Q: Which surface of the target, flagellar protein FliT from Clostridium gasigenes, does this nanobody cover?

Target: MNLREILEKYKSVSLDLIKEIREEANTEELMKKRQQLLNKIVEIDLSKEEKIKIGKEFDILNLEKEVKEVIEEEQRKVKEEIRKITMKKQANRGYGANLNSINFFNTKV

Starting nanobody: QVQLVESGGGLVQAGGSLRLSCAASGFTIRNNVMYWYRQAPGKEREWVAAIFVALDLTEYADSVKGRFTISRDNAKNTVYLQMNSLKPEDTAVYYCYVLIGNPYWGQGTQVTVSA

Modelled complex:
Amino acid sequence: MNLREILEKYKSVSLDLIKEIREEANTEELMKKRQQLLNKIVEIDLSKEEKIKIGKEFDILNLEKEVKEVIEEEQRKVKEEIRKITMKKQANRGYGANLNSINFFNTKV
Amino acid sequence: QVQLVESGGGLVQAGGSLRLSCAASGFTIRNNVMYWYRQAPGKEREWVAAIFVALDLTEYADSVKGRFTISRDNAKNTVYLQMNSLKPEDTAVYYCYVLIGNPYWGQGTQVTVSA
């Protein structure tokens, strides 16, 4: 498999990854496939100049920036959802105590 | 365990130069894209430079093109940022970054450029 064929697959998997992250789907298999393709790129026997030329043709660094940005945005969204769930649980505990007259439960009356 | 450690920051006069290092452990930089970011006080973290190590492909933010050079030493598992013609607006904490399933950031190194 030549470098162009590897980068075609890498781009395709990366675009699928971006879509699945935005849809909040499971991305583990696509991330693994991306890493496997990166490992194959390391083994390619071409000059530095040829690698740079082909990498530029695929706009590979801008693709990498987009993947990175999408992952980081999704992680921010997940952190915010966890915070909301935590705050809701705290509010519900306070609400439940008010409904049942807290003195009866604490005093064993 | 993935770890990134930046060094080489400091105080420098405008027009001066600094060289930052990012020593990586727990993975090989050869199989990855390595990034430099920076964050000035009161501003969002911004991308500065990237190297796709296996392709030897580099790219720079417009604000640093021609002044900064990203490079690496695979044997030392280290990425560098050579910063020349420094300006006061380059003052920031500089971070090394890699994405390996998860994002990993270094602790950052302070660069201060005085007028």

A: A mostly helical face. The binder's CDR2 lies on a hydrophobic patch including target Leu38, Ile41, Ile60 and Leu61, while CDR3 reaches the more polar stretch from target Lys68 to Gln75. Numbering runs sequentially along each chain, without an antibody scheme. All structures and outcomes here are model predictions, untested by experiment.

Q: What does Leu55Tyr/Glu59Leu/Tyr97Trp/Pro103Glu do to the binder?

A: Predicted binding is greatly reduced. Leu55 in CDR2 originally nestles against target Leu3, Ile41 and Lys51, and Tyr97 in CDR3 hydrogen-bonds to target Glu72. Larger rings may not fit, but the variant has no reliable pose to inspect.

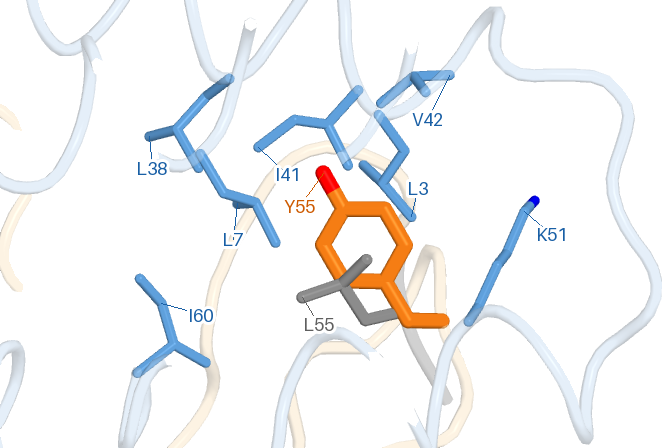
Leu55Tyr overlaid on the earlier pose near target Leu3 and Ile41, with the old side chain gray, the new orange and target residues blue. Here and below, any dashes link polar atoms that lie close in one sampled model; the text goes by what most predictions agree on, which may be fewer bonds.

Q: And Asn31Arg/Val33Ile/Phe52Ala/Leu99Val?

A: It comes out far behind in the prediction. Phe52 in CDR2 spans target Tyr10, Leu38, Ile41, Ile60, Leu61 and Glu64, whereas alanine only grazes Leu61. Emptying that hydrophobic site plausibly outweighs the small gains around CDR1, though no substitution is isolated.

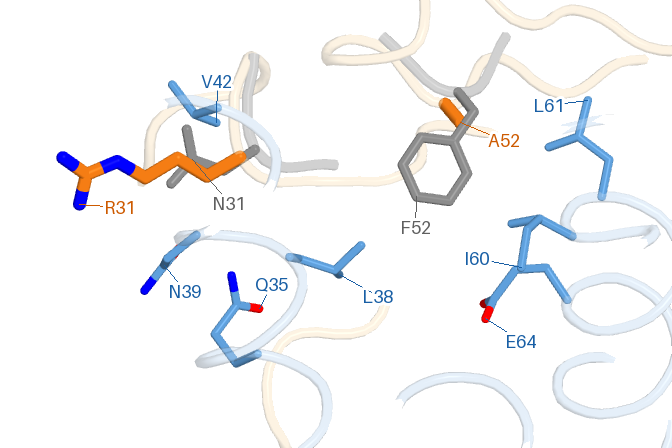
Phe52Ala and Asn31Arg with target Leu38, Asn39 and Leu61.

Q: What about Val33Ile alone?

A: Predicted binding is essentially unchanged, so the start remains the running best. Either side chain at this CDR1 position rests against target Glu64, although with isoleucine the binder's Phe52 loses touch with target Tyr10 and Glu64.

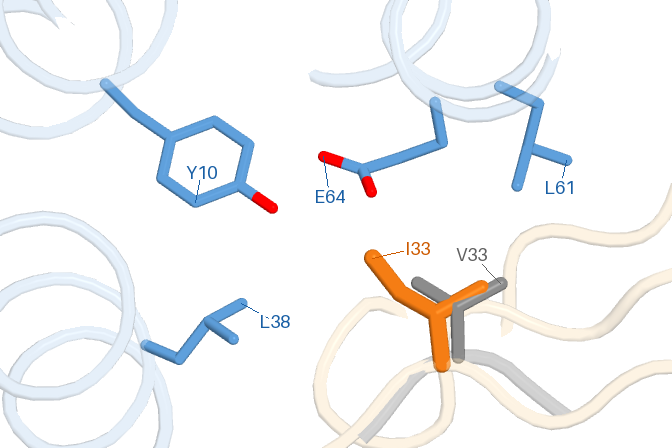
Val33Ile with target Tyr10 and Glu64.

Q: How does Ala50Asp/Ala54Gly/Leu57Tyr, all in CDR2, fare?

A: It is inferior by the score. Asp50 gains a salt bridge to target Lys65 and Tyr57 adds target Ile60, but Gly54 gives up alanine's packing against target Ile41 and Val42. That lost methyl group, or a carboxylate beside target Leu61, may be the cost.

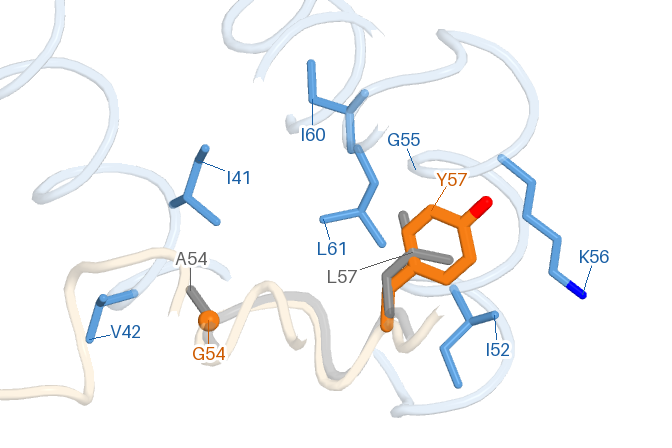
Leu57Tyr and Ala54Gly with target Ile41, Val42 and Ile60.

Q: And Leu57Arg?

A: This is predicted to be severely damaging, with no dependable pose. Leu57 lies across target Ile52, Gly55, Lys56 and Leu61. A long, positively charged side chain probably suits neither the hydrophobic surface nor the neighboring lysine.

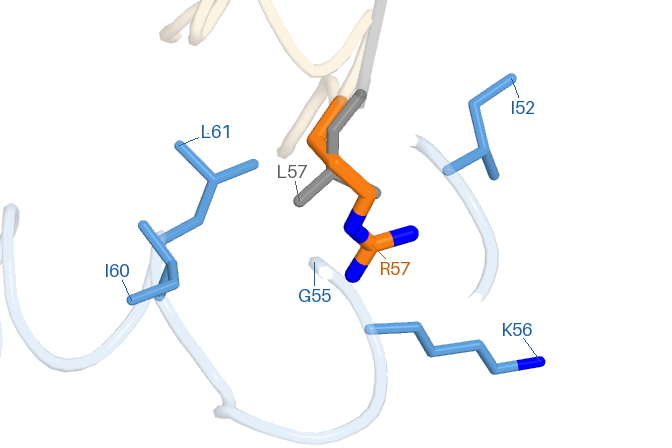
Leu57Arg with target Ile52, Lys56 and Leu61.

Q: What happens with Thr58Ser/Tyr97His/Ile100Val?

A: Predicted binding is improved, making this the running best. His97 keeps tyrosine's contact with target Lys68 and hydrogen bond to Glu72, while binder positions 58 and 100 hardly meet the target. The binder's Pro103 gains target Glu72, but CDR2 sheds some contacts, so the cause is unclear.

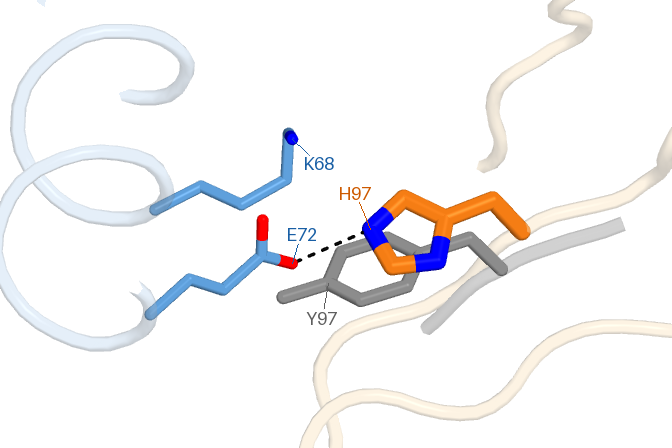
Tyr97His with target Lys68 and Glu72.

Q: What does Asn31Arg do on that background?

A: It comes out ahead in the prediction and is carried forward. This CDR1 residue keeps its hydrogen bond to target Asn39 but leaves Val42, and the binder's Tyr35 picks up target Lys65. The gain belongs to arginine, though these contacts do not readily explain it.

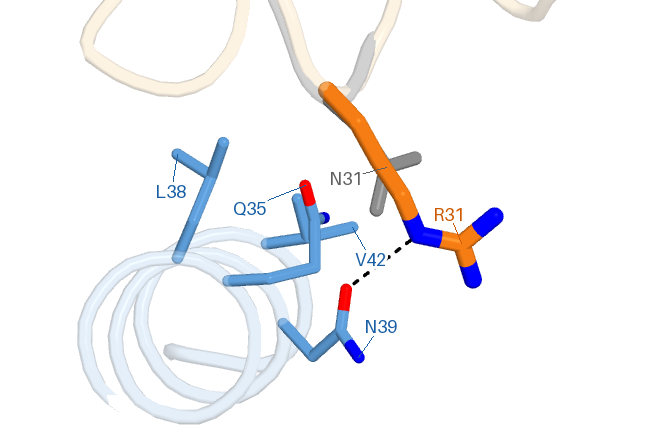
Asn31Arg with target Asn39 and Val42.

Q: How about Leu57Tyr/Ser58Ala/Gly101Leu/Pro103Phe?

A: It is far inferior by the score. Tyr57 trades target Ile52 for Ile60, and in CDR3 Leu101 loses glycine's backbone hydrogen bond to target Gln75. Phe103 touches more of the target than proline does, but replacing a glycine and a proline may disturb the loop's shape.

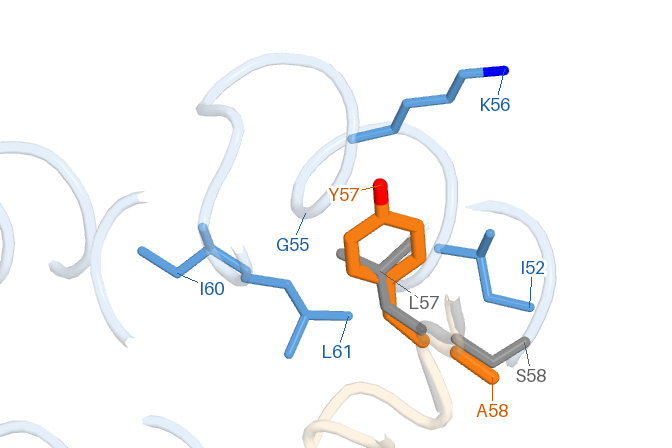
Leu57Tyr and Ser58Ala with target Ile52, Ile60 and Leu61.

Q: And Asp56Gly/Ser58Thr/His97Tyr/Pro103Ala?

A: The combination is predicted to impair binding. Gly56 in CDR2 forfeits a salt bridge to target Lys48, and Ala103 loses proline's contact with target Glu72. Positions 58 and 97 revert with their contacts intact. Any of these could contribute.

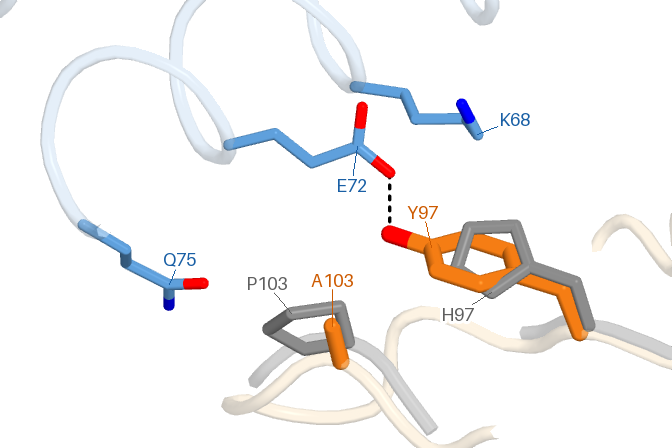
His97Tyr and Pro103Ala with target Lys68, Glu72 and Gln75.

Q: What follows from Tyr35Phe/Ala54Gly/Glu59Tyr?

A: Predicted binding is reduced. Phe35 in CDR1 shifts from target Lys65 and Lys68 to Glu64, the binder's framework Tyr37 loses its hydrogen bond to Lys68, and Gly54 lets go of target Val42. These losses apparently outweigh removing the binder's negative charge near target Asp59.

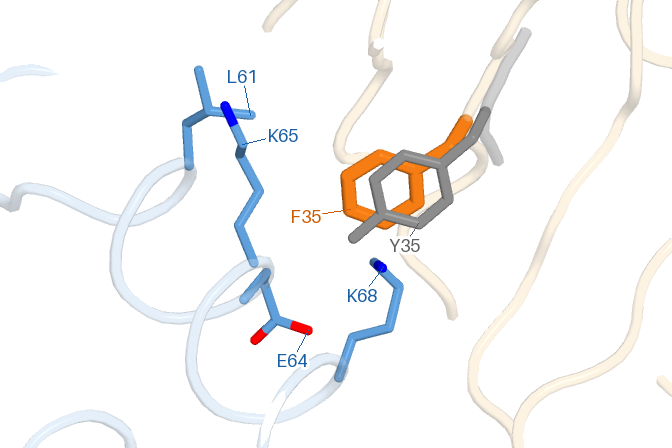
Tyr35Phe with target Glu64, Lys65 and Lys68.

Q: What about Val33His/Ala50Leu/Ala54Met/Leu99Trp?

A: It falls far behind in the prediction, without a credible pose. All four side chains grow, including Val33 against target Leu61 and Glu64, and Leu99 in CDR3 against target Lys68 and Ile71. Crowding is a reasonable guess.

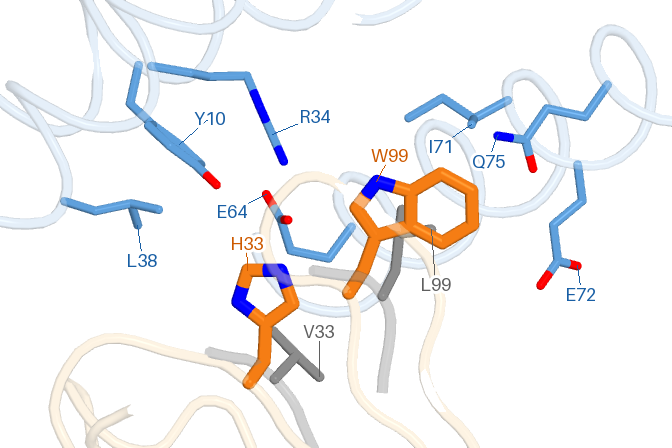
Leu99Trp and Val33His with target Glu64 and Ile71.

Q: And Leu55Trp/Asp56Gln/Leu57Val/Asn102His?

A: This is predicted to impair binding severely, and the placement is uncertain. Leu55 sits among target Leu3, Ile41 and Ile60, where tryptophan may be too bulky. The residues bonding to target Lys48 and Gln75 are also replaced, so the cause stays open.

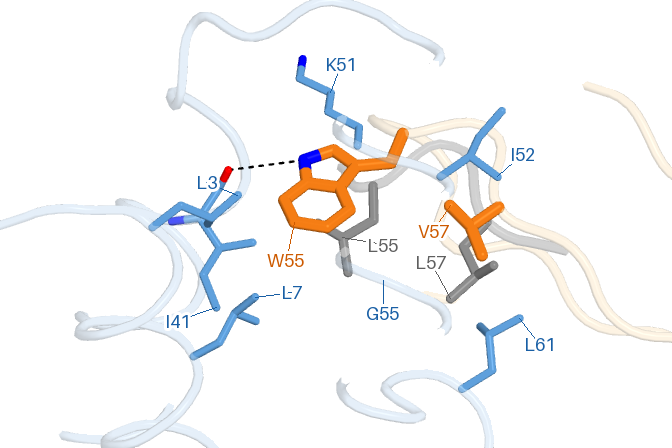
Leu55Trp and Leu57Val with target Leu3, Ile41 and Ile52.

Q: How does Asn32Ser/Tyr35Arg/Asp56Gly/Leu57Val fare?

A: It is superior by the score and becomes the running best. Val57 keeps leucine's partners and adds target Ile60, while the binder's Arg31, Ala50 and Leu55 gain target Leu38, Leu61 and Leu7, respectively. Arg35 retains target Lys68, and Ser32 makes no stable contact. Closer hydrophobic packing may compensate for the salt bridge lost with Asp56, but the four substitutions share the credit.

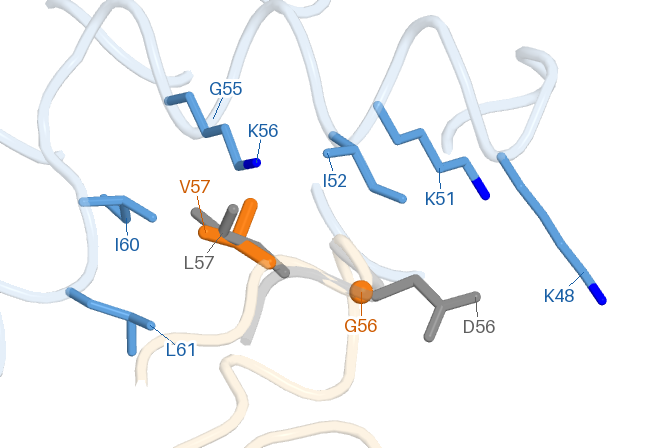
Leu57Val and Asp56Gly with target Lys48, Ile52 and Ile60.

Q: What does Arg30Ser/Val33Ile/Phe52Ala do?

A: Predicted binding drops sharply. Ala52 keeps only target Leu61 of the ring's partners. Position 30 in CDR1 merely brushes target Val42 either way, and Val33Ile was tolerated earlier, so the missing phenylalanine is the likeliest cause.

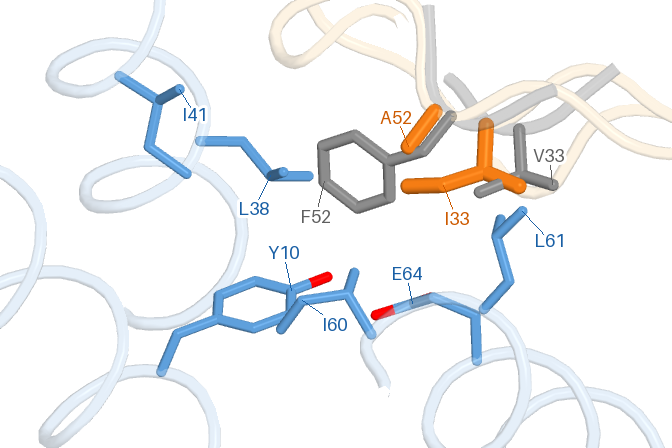
Phe52Ala and Val33Ile with target Tyr10, Leu38 and Leu61.

Q: And Arg30Pro/Glu59Asp/Leu99Phe?

A: It is predicted to be tolerated, with no gain to carry forward. Pro30 meets target Val42 and Phe99 adds target Glu72, but Asp59 draws back from target Leu61, and the binder's Tyr37 and His97 lose their hydrogen bonds. Gains and losses may cancel.

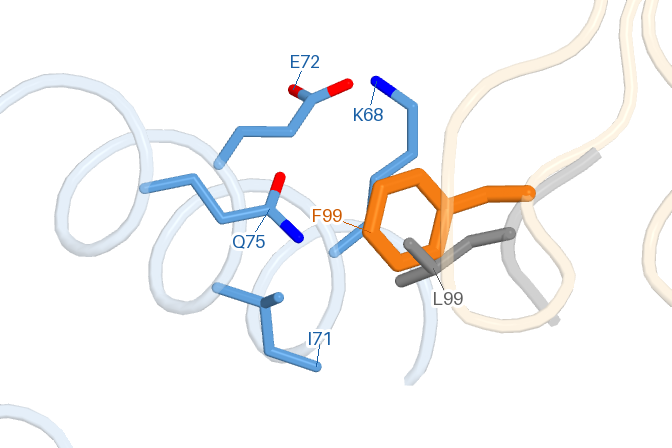
Leu99Phe with target Lys68, Ile71 and Glu72.

Q: What about Arg31Lys/Phe52Leu/Leu99Gly?

A: It is predicted to be highly damaging, and no trustworthy pose emerges. Leucine may underfill the ring's site around target Tyr10 and Leu38, while Gly99 has no side chain to cover target Lys68 and Ile71. The effect of Lys31 cannot be separated.

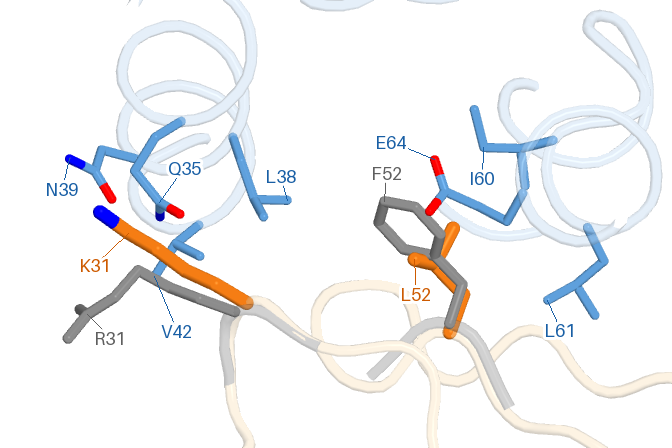
Phe52Leu and Arg31Lys overlaid on the earlier pose near target Leu38 and Leu61.

Q: How about Arg31Tyr/Ala50Tyr/Leu99Trp/Pro103His?

A: It is much inferior by the score, with its pose unresolved. Four aromatic rings arrive where the binder already meets target Leu38, Leu61, Ile71 and Glu72. The jump in size from Ala50 seems especially hard to accommodate.

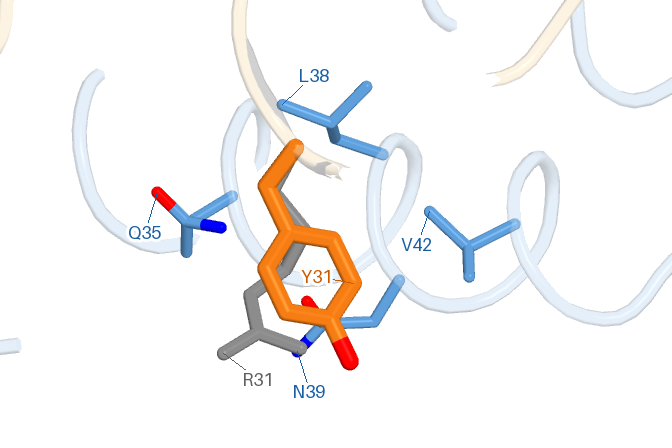
Arg31Tyr overlaid on the earlier pose near target Leu38 and Asn39.

Q: And Asn102Arg?

A: It comes out level in the prediction and is not kept. Asparagine in CDR3 hydrogen-bonds to target Gln75, which arginine only skims, suggesting that this bond contributes little.

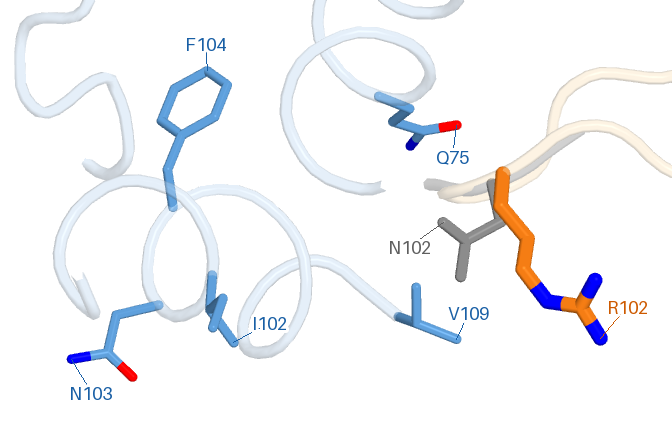
Asn102Arg with target Gln75.

Q: What does Arg30Glu do?

A: Predicted binding is about the same, and the running best stands. Glutamate leans on target Val42, which arginine scarcely reaches. Tolerance of a reversed charge suggests a peripheral position.

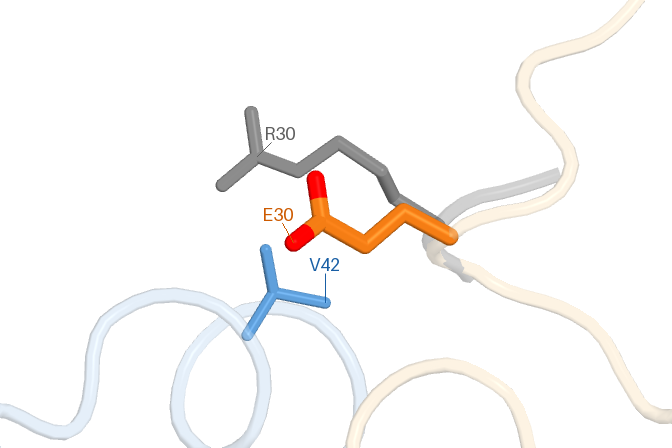
Arg30Glu with target Val42.

Q: Which design is best overall?

A: The one carrying Asn31Arg/Asn32Ser/Tyr35Arg/Asp56Gly/Leu57Val/Thr58Ser/Tyr97His/Ile100Val. It comes out far ahead of the start in the prediction, with a confidently modelled interface.

Final nanobody: QVQLVESGGGLVQAGGSLRLSCAASGFTIRRSVMRWYRQAPGKEREWVAAIFVALGVSEYADSVKGRFTISRDNAKNTVYLQMNSLKPEDTAVYYCHVLVGNPYWGQGTQVTVSA

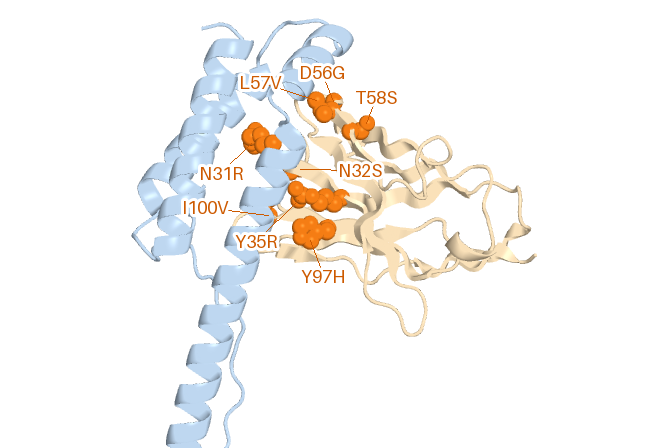
The final complex, with the target pale blue, the binder pale orange and side chains that differ from the start as orange spheres.

Q: What does this target want from a binder?

A: The predictions favor a close-fitting hydrophobic CDR2: phenylalanine at 52 over target Tyr10, Leu38, Ile60 and Leu61, leucine at 55 against target Leu3, Leu7 and Ile41, a compact aliphatic residue at 57, and alanines at 50 and 54. Around that core they favor binder Arg31 by target Leu38, valine or isoleucine at 33, and leucine or phenylalanine at 99 on target Ile71. Binder Tyr37 and His97 supply hydrogen bonds to target Lys68 and Glu72, while binder positions 30 and 102 appear permissive.

They disfavor arginine at binder position 57. Shrinking Phe52, stripping Ala54 to glycine, and placing bulky rings at 50 or 55 or tryptophan at 99 also look best avoided, though that evidence comes only from combined substitutions.